Target, a Bacteroidota glycosyl transferase of family 28 (possibly a single domain): MIFVTVGSQLPFDRFIQAFDELAPELPASQEVIAQVFDMKYEPKHIKTLEYINPGNFKEYISNADLVVSHAGTGTIISVSQLNKPLIVFPRLGELRETRNNHQVDTCLMLEKTCGLQVAYNAAQLKEKIFDFLCGRLPVMEQIPAHASPELLHSLRSFINTGKNLAVGH

Starting antibody Fv: VH: QVQLVQSGGGVVQPGRSLKLSCLASGYNIYNKSMNWVKQRPGRGLEWIGRISSSPSSPHYNQDFKDRFTISRDKSKNTLYLQMNSLRPEDTAVYYCARLPIGKHDDWGQGTLVTVSS VL: DIQMTQSPSTLSASVGDRVTITCKASENVQFFLSWYQQKPGKAPKLLIYGSDKLDTGVPSRFSGSGSGTDFTLTISSLQPDDFATYYCGQAWSNEYTFGQGTKVEVK

Structure prediction before any mutation:
């Protein structure tokens, strides 16, 4: 199962639409479960869940074969600690999906330092999904408990921006 | 260590029902696509159907759709195959399996069902 | 549904032989094809997934190739443990379908 999540605070219709348009190019038996928030886009192919309690959210991540996520720090840390394949699709400040490009900057940093797999558009998302299906998608390095002060500061700033991702509703 | 342990087979008369079980360990089956596969003696593999992870939505081969039902019990981490109105041609080994789209594959040991007239 | 046709149905070979088995799909399955080995009284064992990827622990004498509709399993130098029945299976469509099998037996 591929678990797709947009977090619990902001809609991310561009991301869900990109995945939904990709879905007909996946094997019919490939399960996709997408957690969405306040979505106005109407999916044609994928199944969506509006609400997942925090206990079930951790369970979805733990049991997923692949996690495909917005650039939520809590999700990135949790998935890295499980050595699970992860693709991240950041919100863009220029599209008013968030207030700034902080998600993009953090993705560029983690891509370079930890091997985070990042898709900045729909075409890159498709490429990385097919890399996963072929067994070629790299798994990012675990974020160590004693990460550098600079990395911890970046992750803390990132957490403060997206801190409600898996918090109980 | 993923394991699928099967039970519930045996000898039954035509027209009777039987429920096969497949106990999973090492992962939660309700988050995986799970399948049943039939193999008649000396014959090839025949896919019976699948139950998707969430929502649980079974999909069947047309040949089995009306007589066979796939279900699961989350609390017991167990997959089931309910077989109704059994016929002599249902005599087979039945496998539960996680079938690969990519890298992941797991098979139970198989359960023999014999329908004798 | 997508029909899978294997050739040959039976193959006689000796230890050390190069063995080639083909699988043809009735429709394009891209690279979503797997190869299985089955011995009598045992469950099928995955050998190859994604057309050409070896499963963990499978000997390197096994290889897969192809995409779309035409696929090949090759055993470069047959070993005594390789006498078995081989199946292809496609995961592209909503119904998982298997080839009819190829029995590899002692010449």
């Amino acid at each position: 199962m591929i678990f797709v999540t947009v977090g619990s605070q902001l809609p991310f219709d561009r991301f869900i639409q990109a995945f939904d348009e990709l879905a007909p190019e996946l094997p019919a038996s490939q399960e996709v479960i997408a957690q969405v928030f306040d979505m106005k886009y109407e999916p044609k192919h994928i199944k969506t869940l509006e609400y997942i309690n925090p206990g079930n959210f951790k369970e979805y991540i733990s049991n997923a074969d692949l996690v495909v996520s917005h650039a939520g720090t809590g999700t990135i840390i949790s998935v890295s600690q499980l050595n699970k394949p992860l693709i991240v699709f950041p919100r863009l400040g220029e599209l008013r999906e968030t207030r700034n490009n902080h998600q993009v900057d953090t993705c560029l940093m983690l891509e370079k330092t930890c091997g985070l797999q990042v898709a900045y558009n729909a075409a890159q998302l498709k490429e990385k999904i097919f890399d996963f299906l072929c067994g070629r998608l790299p798994v990012m390095e675990q974020i160590p408990a004693h990460a550098s002060p600079e990395l911890l500061h970046s992750l803390r700033s990132f957490i403060n921006t997206g801190k409600n991702l898996a918090v109980g509703h | 260590q993923v394991q699928l342990v099967q039970s519930g087979g045996g000898v039954v008369q035509p027209g009777r029902s039987l429920k096969l079980s497949c106990l999973a360990s090492g992962y939660n089956i309700y988050n995986k696509s799970m399948n049943w596969v039939k193999q008649r003696p000396g014959r090839g593999l025949e896919w019976i159907g699948r139950i998707s992870s969430s929502p649980s939505s079974p999909h069947y081969n047309q040949d089995f759709k009306d007589r066979f039902t796939i279900s699961r019990d989350k609390s017991k981490n167990t997959l089931y195959l309910q077989m109704n109105s059994l016929r002599p041609e249902d005599t087979a080994v039945y496998y539960c399996a996680r079938l690969p789209i990519g890298k992941h594959d797991d098979w139970g040991q198989g359960t023999l069902v014999t329908v004798s007239s | 549904d997508i029909q899978m046709t294997q050739s040959p149905s039976t193959l006689s070979a000796s230890v050390g032989d190069r063995v080639t088995i083909t699988c043809k799909a009735s429709e394009n399955v891209q690279f979503f094809l797997s190869w299985y080995q089955q011995k009598p009284g045992k469950a099928p064992k995955l050998l190859i997934y994604g057309s050409d990827k070896l499963d963990t622990g499978v000997p390197s004498r096994f290889s897969g190739s192809g995409s779309g509709t035409d696929f090949t399993l090759t055993i470069s130098s047959l070993q005594p443990d390789d006498f078995a029945t081989y199946y292809c299976g496609q995961a592209w469509s909503n119904e998982y379908t298997f080839g009819q099998g190829t029995k590899v037996e002692v010449k």

The site spans the target's E25–E31 stretch, strand residues I33 and K47, a polar patch around E59, Y60, N63 and D65, and the segment from F130 to R136. Binder residues are marked HC (heavy chain) or LC (light chain), while unmarked residues belong to the target. Numbering is sequential along each chain. Initially, HC CDR1 meets E59, N63 and D65, HC CDR2 meets E31 and K47, and HC CDR3 and the LC converge around P27. All structures and binding outcomes here are computed from models of the complex, and none is measured.

Candidate 1 places A91S on the LC, and predicted binding is flat against the starting design. Alanine and serine in this CDR3 position both only graze P27 and S29, so the added hydroxyl finds no partner.

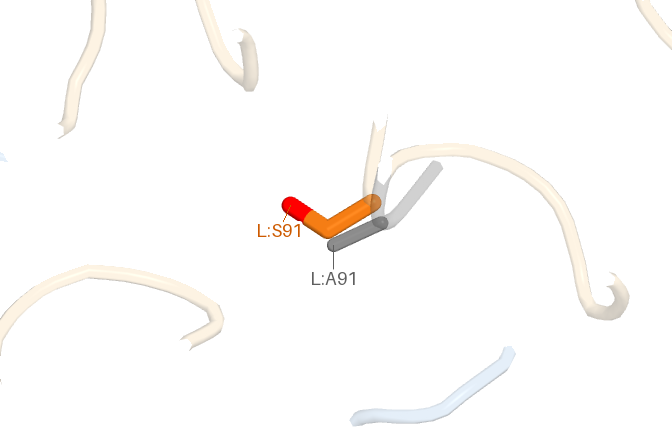
LC A91S, with no target residue near enough to draw; close-ups show old side chains in gray, new ones in orange and target residues in blue. In every panel, a dashed line is a polar contact in that particular model; the text follows the consensus of the predictions, so the two can differ.

Candidate 2, with HC S54Y and LC F32M, is a weaker predicted binder than the starting design. HC S54 lies at the fringe of E31, I33 and Y60, while LC F32 rests against P27 and L133. The mutant cannot be placed reliably, so its contacts are unknown. Crowding by tyrosine and loss of the phenyl ring are both possible causes.

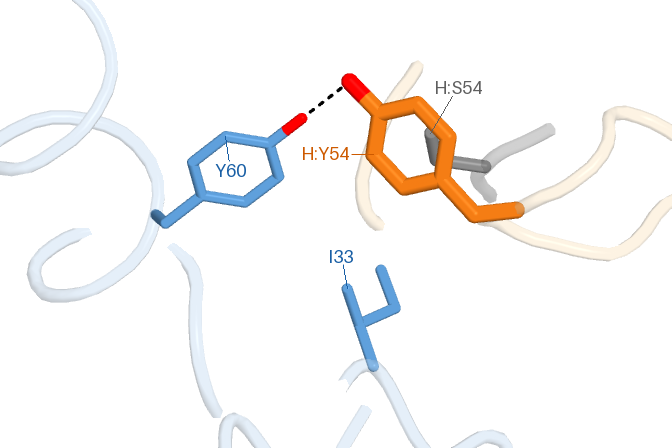
HC S54Y beside target I33 and Y60.

In candidate 3, after HC N31F and HC S54V, the predicted affinity is much higher. The CDR1 asparagine leans only on N63, whereas phenylalanine also covers M1, E59 and Y60. Valine remains as peripheral as serine, and LC F32 gains contact with F130. Burial of nonpolar surface by the new ring is a plausible explanation, although neither mutation is tested alone. Both are carried forward in the best design so far.

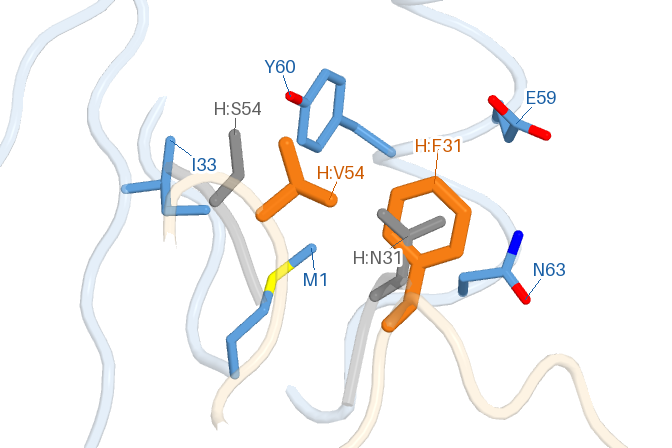
HC N31F and HC S54V with target M1, I33, E59, Y60 and N63.

Candidate 4 introduces HC F31L and HC V54D, and modelled binding holds steady. Leucine gives up M1 but keeps E59, Y60 and N63, and aspartate stays at the margin. Nearby, HC K32 and HC K74 lose salt bridges to D65 and E59, while HC N28 gains a hydrogen bond to E59. An aliphatic side chain thus appears able to replace the ring, but the pair is not retained.

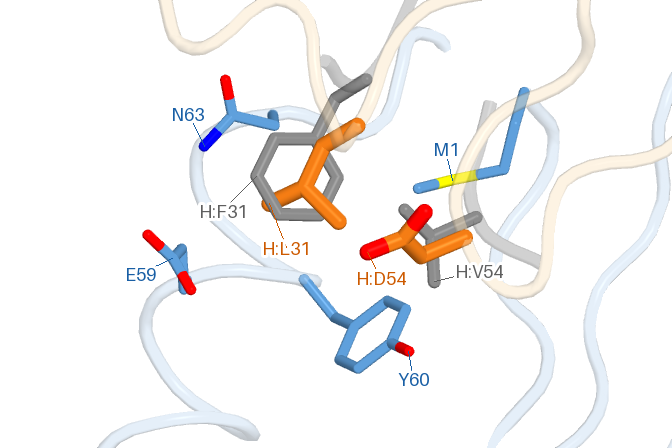
HC F31L and HC V54D with target M1, E59, Y60 and N63.

Candidate 5 puts P55D on the HC, and predicted binding is up on the best design so far. The CDR2 proline merely rests against K47, whereas aspartate forms a salt bridge with it. HC S52 also gains a hydrogen bond to E31. Charge pairing probably helps, and removing proline may let the loop settle differently. This mutation is kept.

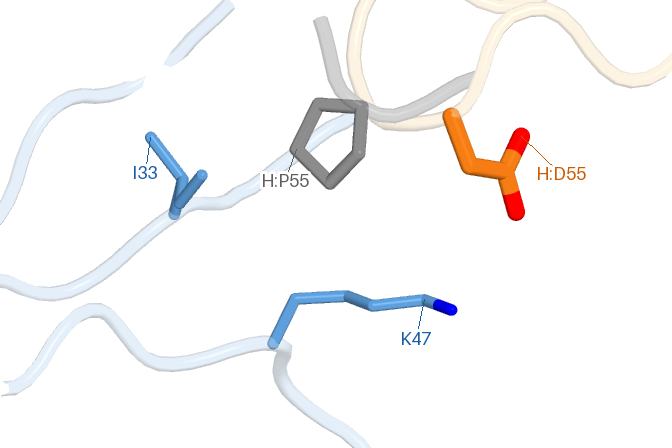
HC P55D with target I33 and K47.

Candidate 6, bearing LC F31Y, is predicted to be comparable to the best design so far. The CDR1 phenylalanine sits against C134, which tyrosine only brushes. The HC D55–K47 salt bridge also disappears without evident cost, which cautions against crediting that bridge alone for the preceding gain.

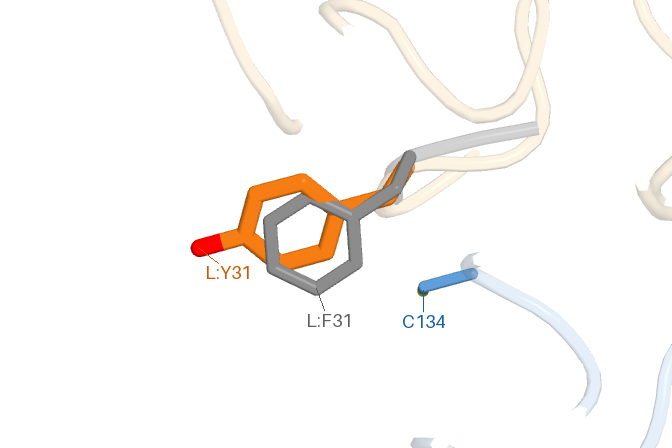
LC F31Y next to target C134.

In candidate 7, after LC F31Y and LC F32P, the computed affinity is lower. The pose shifts: tyrosine moves from the C134 side onto P27 and L133 and hydrogen-bonds to the L133 backbone. Proline touches only C134, in place of the ring's contacts with P27, F130 and L133. Since LC F31Y alone is neutral, proline is the likely cause, through lost hydrophobic coverage or a constrained backbone.

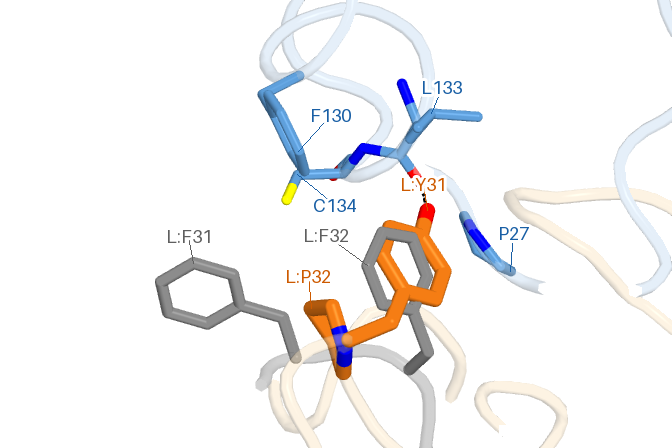
LC F31Y and LC F32P with target P27, F130, L133 and C134, the old binder superimposed on the new pose.

Candidate 8 introduces HC I101H, and predicted binding deteriorates. Histidine keeps the CDR3 isoleucine's contacts with P27, S29 and Q30 and adds hydrogen bonds to S29 and Q30, so the contacts alone do not explain the decline. A polar group must shed water to enter an interface, and the new bonds may not repay that cost.

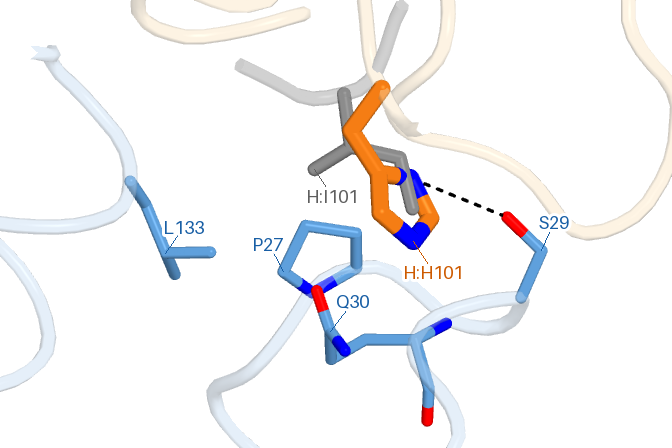
HC I101H among target P27, S29, Q30 and L133.

Candidate 9 places N28R and S52I on the HC, and modelled binding is sharply down. Arginine lies against N63, which asparagine only skims, but forms no salt bridge with nearby E59. Isoleucine replaces the serine's hydrogen bond to E31 with nonpolar contact, and the HC D55–K47 bridge is lost. A branched hydrocarbon may suit the E31 carboxylate poorly, but the two mutations' effects cannot be separated.

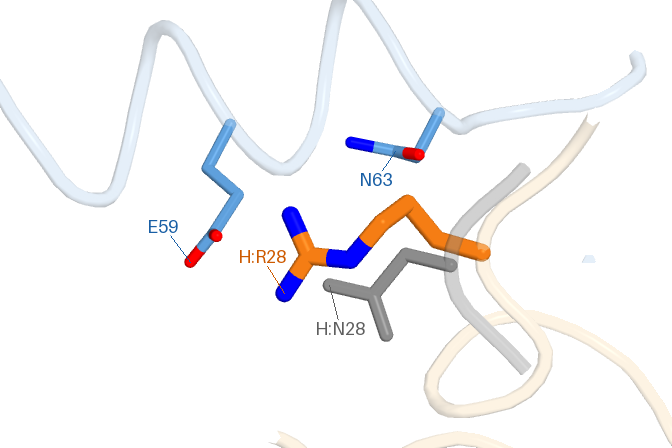
HC N28R near target E59 and N63.

Candidate 10, with HC S33Y and LC Y49F, is expected to bind about as well as the best design so far. Tyrosine extends onto E31, which the CDR1 serine scarcely reaches, and the framework phenylalanine settles closer to G135. Neither adds a polar interaction, and the closer fit brings no evident benefit.

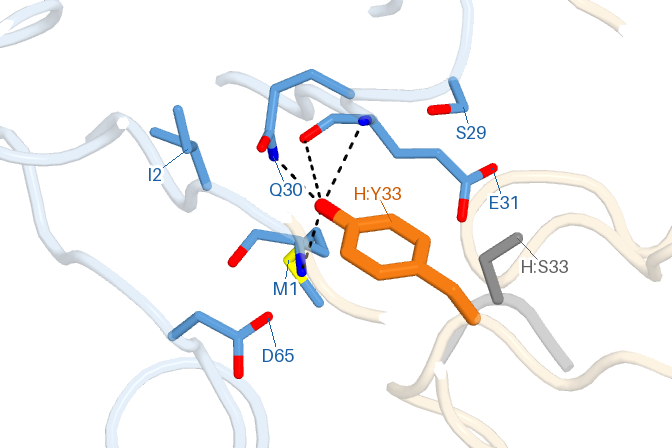
HC S33Y with target M1, I2, S29, Q30, E31 and D65.

In candidate 11, after HC S52R and LC N94W, the predicted affinity is essentially the same. Arginine loses the serine's hydrogen bond and lies along E31 without forming a salt bridge. Tryptophan, like asparagine, contacts only A28. Elsewhere, the HC V54 backbone gains a hydrogen bond to E31, and LC K53 moves away from the like-charged R136. These shifts may compensate, but the HC S52 bond is apparently dispensable, so its loss alone is unlikely to explain candidate 9.

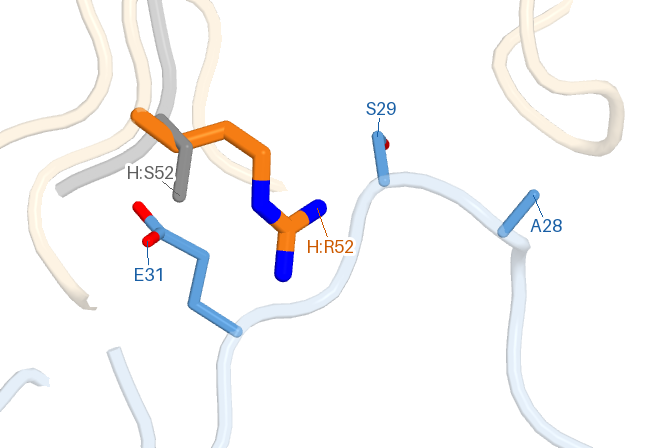
HC S52R with target A28, S29 and E31.

Candidate 12 introduces HC S33Q and HC L99F, and computed binding improves over the best design so far. Glutamine lies along E31 and hydrogen-bonds to the S29 backbone, a bond that neither serine nor tyrosine makes. HC 99 has no consistent target contact before or after, though it could shape CDR3. In that loop, HC I101 gains L133 and HC K103 forms a salt bridge with D65, while HC K32 and HC K74 lose their bridges. The gain may be direct, indirect or both, and the two mutations are carried forward together.

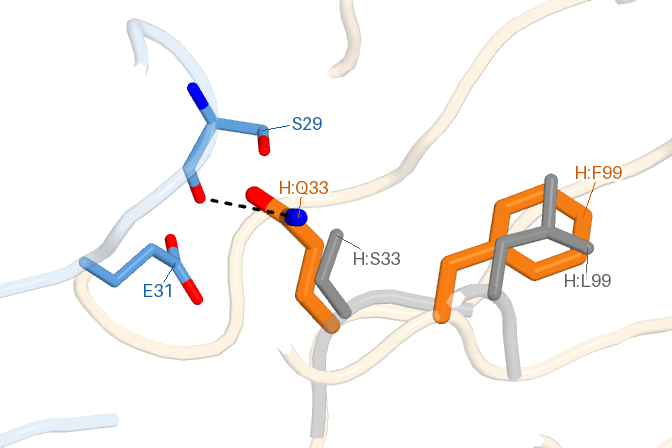
HC S33Q and HC L99F with target S29 and E31.

Candidate 13 combines HC S57I with LC F31K, and predicted binding is flat. HC 57 stays clear of the target. Lysine abandons the ring's contacts with F130 and C134 and sits near the positive R136. The HC D55–K47 bridge is also lost, while the HC V54 backbone bonds to E31. These mostly unfavorable changes do not account for the neutral result.

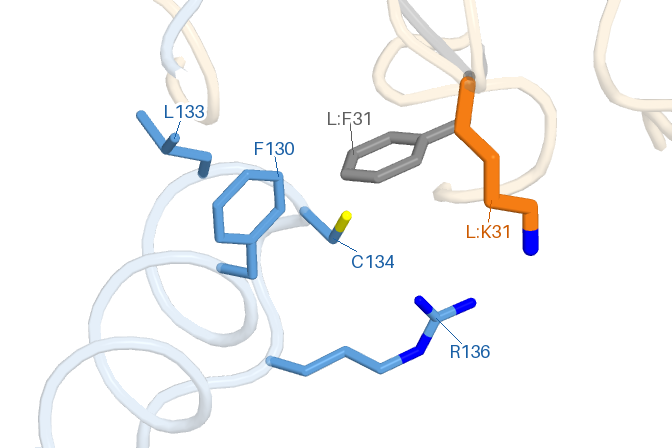
LC F31K with target F130, L133, C134 and R136.

Candidate 14, bearing HC I101T, is a weaker predicted binder than the best design so far. Threonine keeps L133 and adds a hydrogen bond to Q30 but loses the isoleucine's contact with P27. Together with the histidine result, this suggests that hydrophobic burial is worth more here than hydrogen bonding.

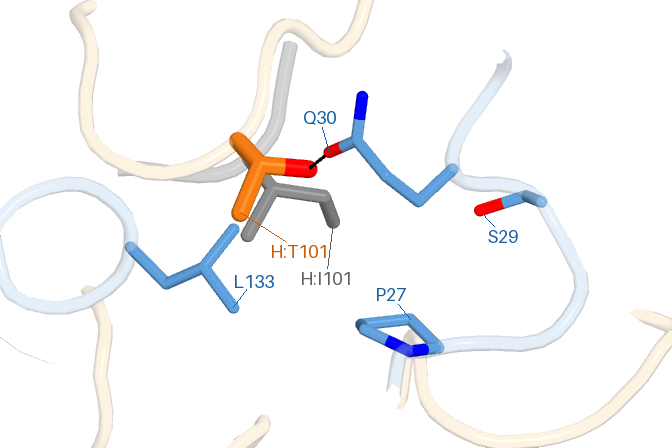
HC I101T among target P27, S29, Q30 and L133.

Candidate 15 revisits LC A91S in the current background, and the modelled affinity is about the same. Both side chains again remain at the edge of P27 and S29.

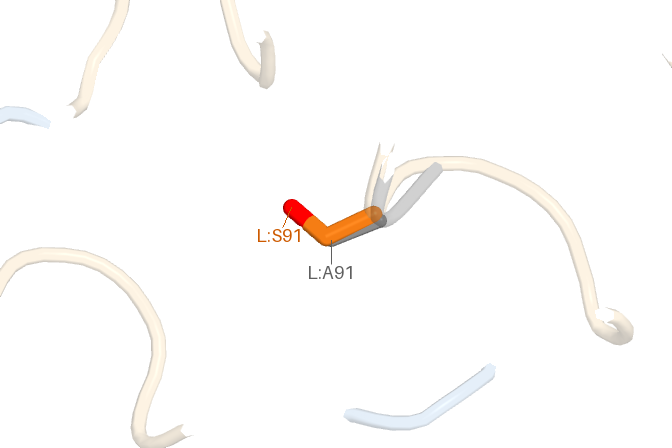
LC A91S, with no target residue within drawing range.

Candidate 16 pairs HC S53A with HC I101T, and predicted binding deteriorates. Alanine preserves the backbone hydrogen bond to E31 but loses the side-chain bond, and threonine again trades P27 for Q30. HC Q33 gains a bond to E31, while HC R98 loses its salt bridge to D65. Because HC I101T alone already causes a decline, the cost of HC S53A is unresolved.

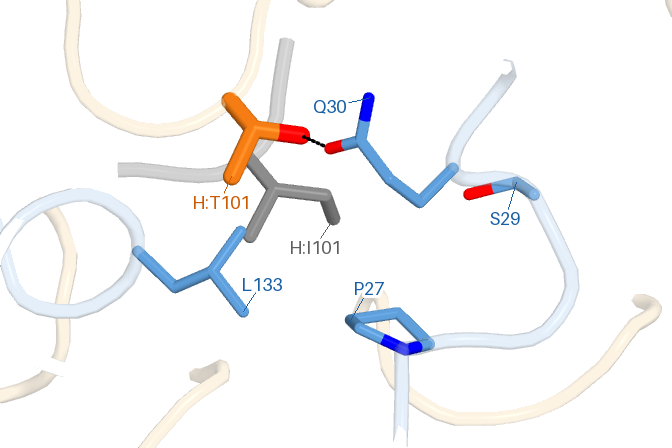
HC I101T with target P27, S29, Q30 and L133.

The best design overall is candidate 12, which carries HC N31F, S33Q, S54V, P55D and L99F with an unchanged LC. Its interface is modelled with confidence, and it is predicted to bind far better than the starting design.

Final Fv: VH: QVQLVQSGGGVVQPGRSLKLSCLASGYNIYFKQMNWVKQRPGRGLEWIGRISSVDSSPHYNQDFKDRFTISRDKSKNTLYLQMNSLRPEDTAVYYCARFPIGKHDDWGQGTLVTVSS VL: DIQMTQSPSTLSASVGDRVTITCKASENVQFFLSWYQQKPGKAPKLLIYGSDKLDTGVPSRFSGSGSGTDFTLTISSLQPDDFATYYCGQAWSNEYTFGQGTKVEVK

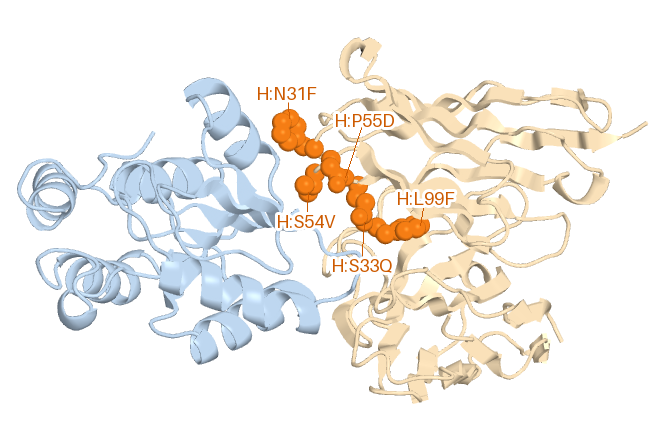
The final complex, with the target in pale blue, the binder in pale orange and side chains that differ from the start as orange spheres.

For this target, the predictions favor hydrophobic anchors with well-placed polar groups between them. HC 31 suits phenylalanine or leucine over E59, Y60 and N63, while isoleucine at HC 101 and phenylalanine at LC 32 cover P27 and L133. The preferred polar residues are aspartate at HC 55, facing K47, and glutamine at HC 33, reaching the S29 backbone, the latter tested only alongside HC L99F. HC S52 and HC S53 hydrogen-bond to E31, and HC R98 and HC K103 pair with D65. LC W92, never varied, covers E25–P27 and bonds to the A28 backbone. LC 31 and LC 91 tolerate the substitutions tried. The models disfavor polar residues at HC 101, even when they add hydrogen bonds, as well as both combinations that remove the LC F32 ring and, most strongly, HC N28R together with HC S52I.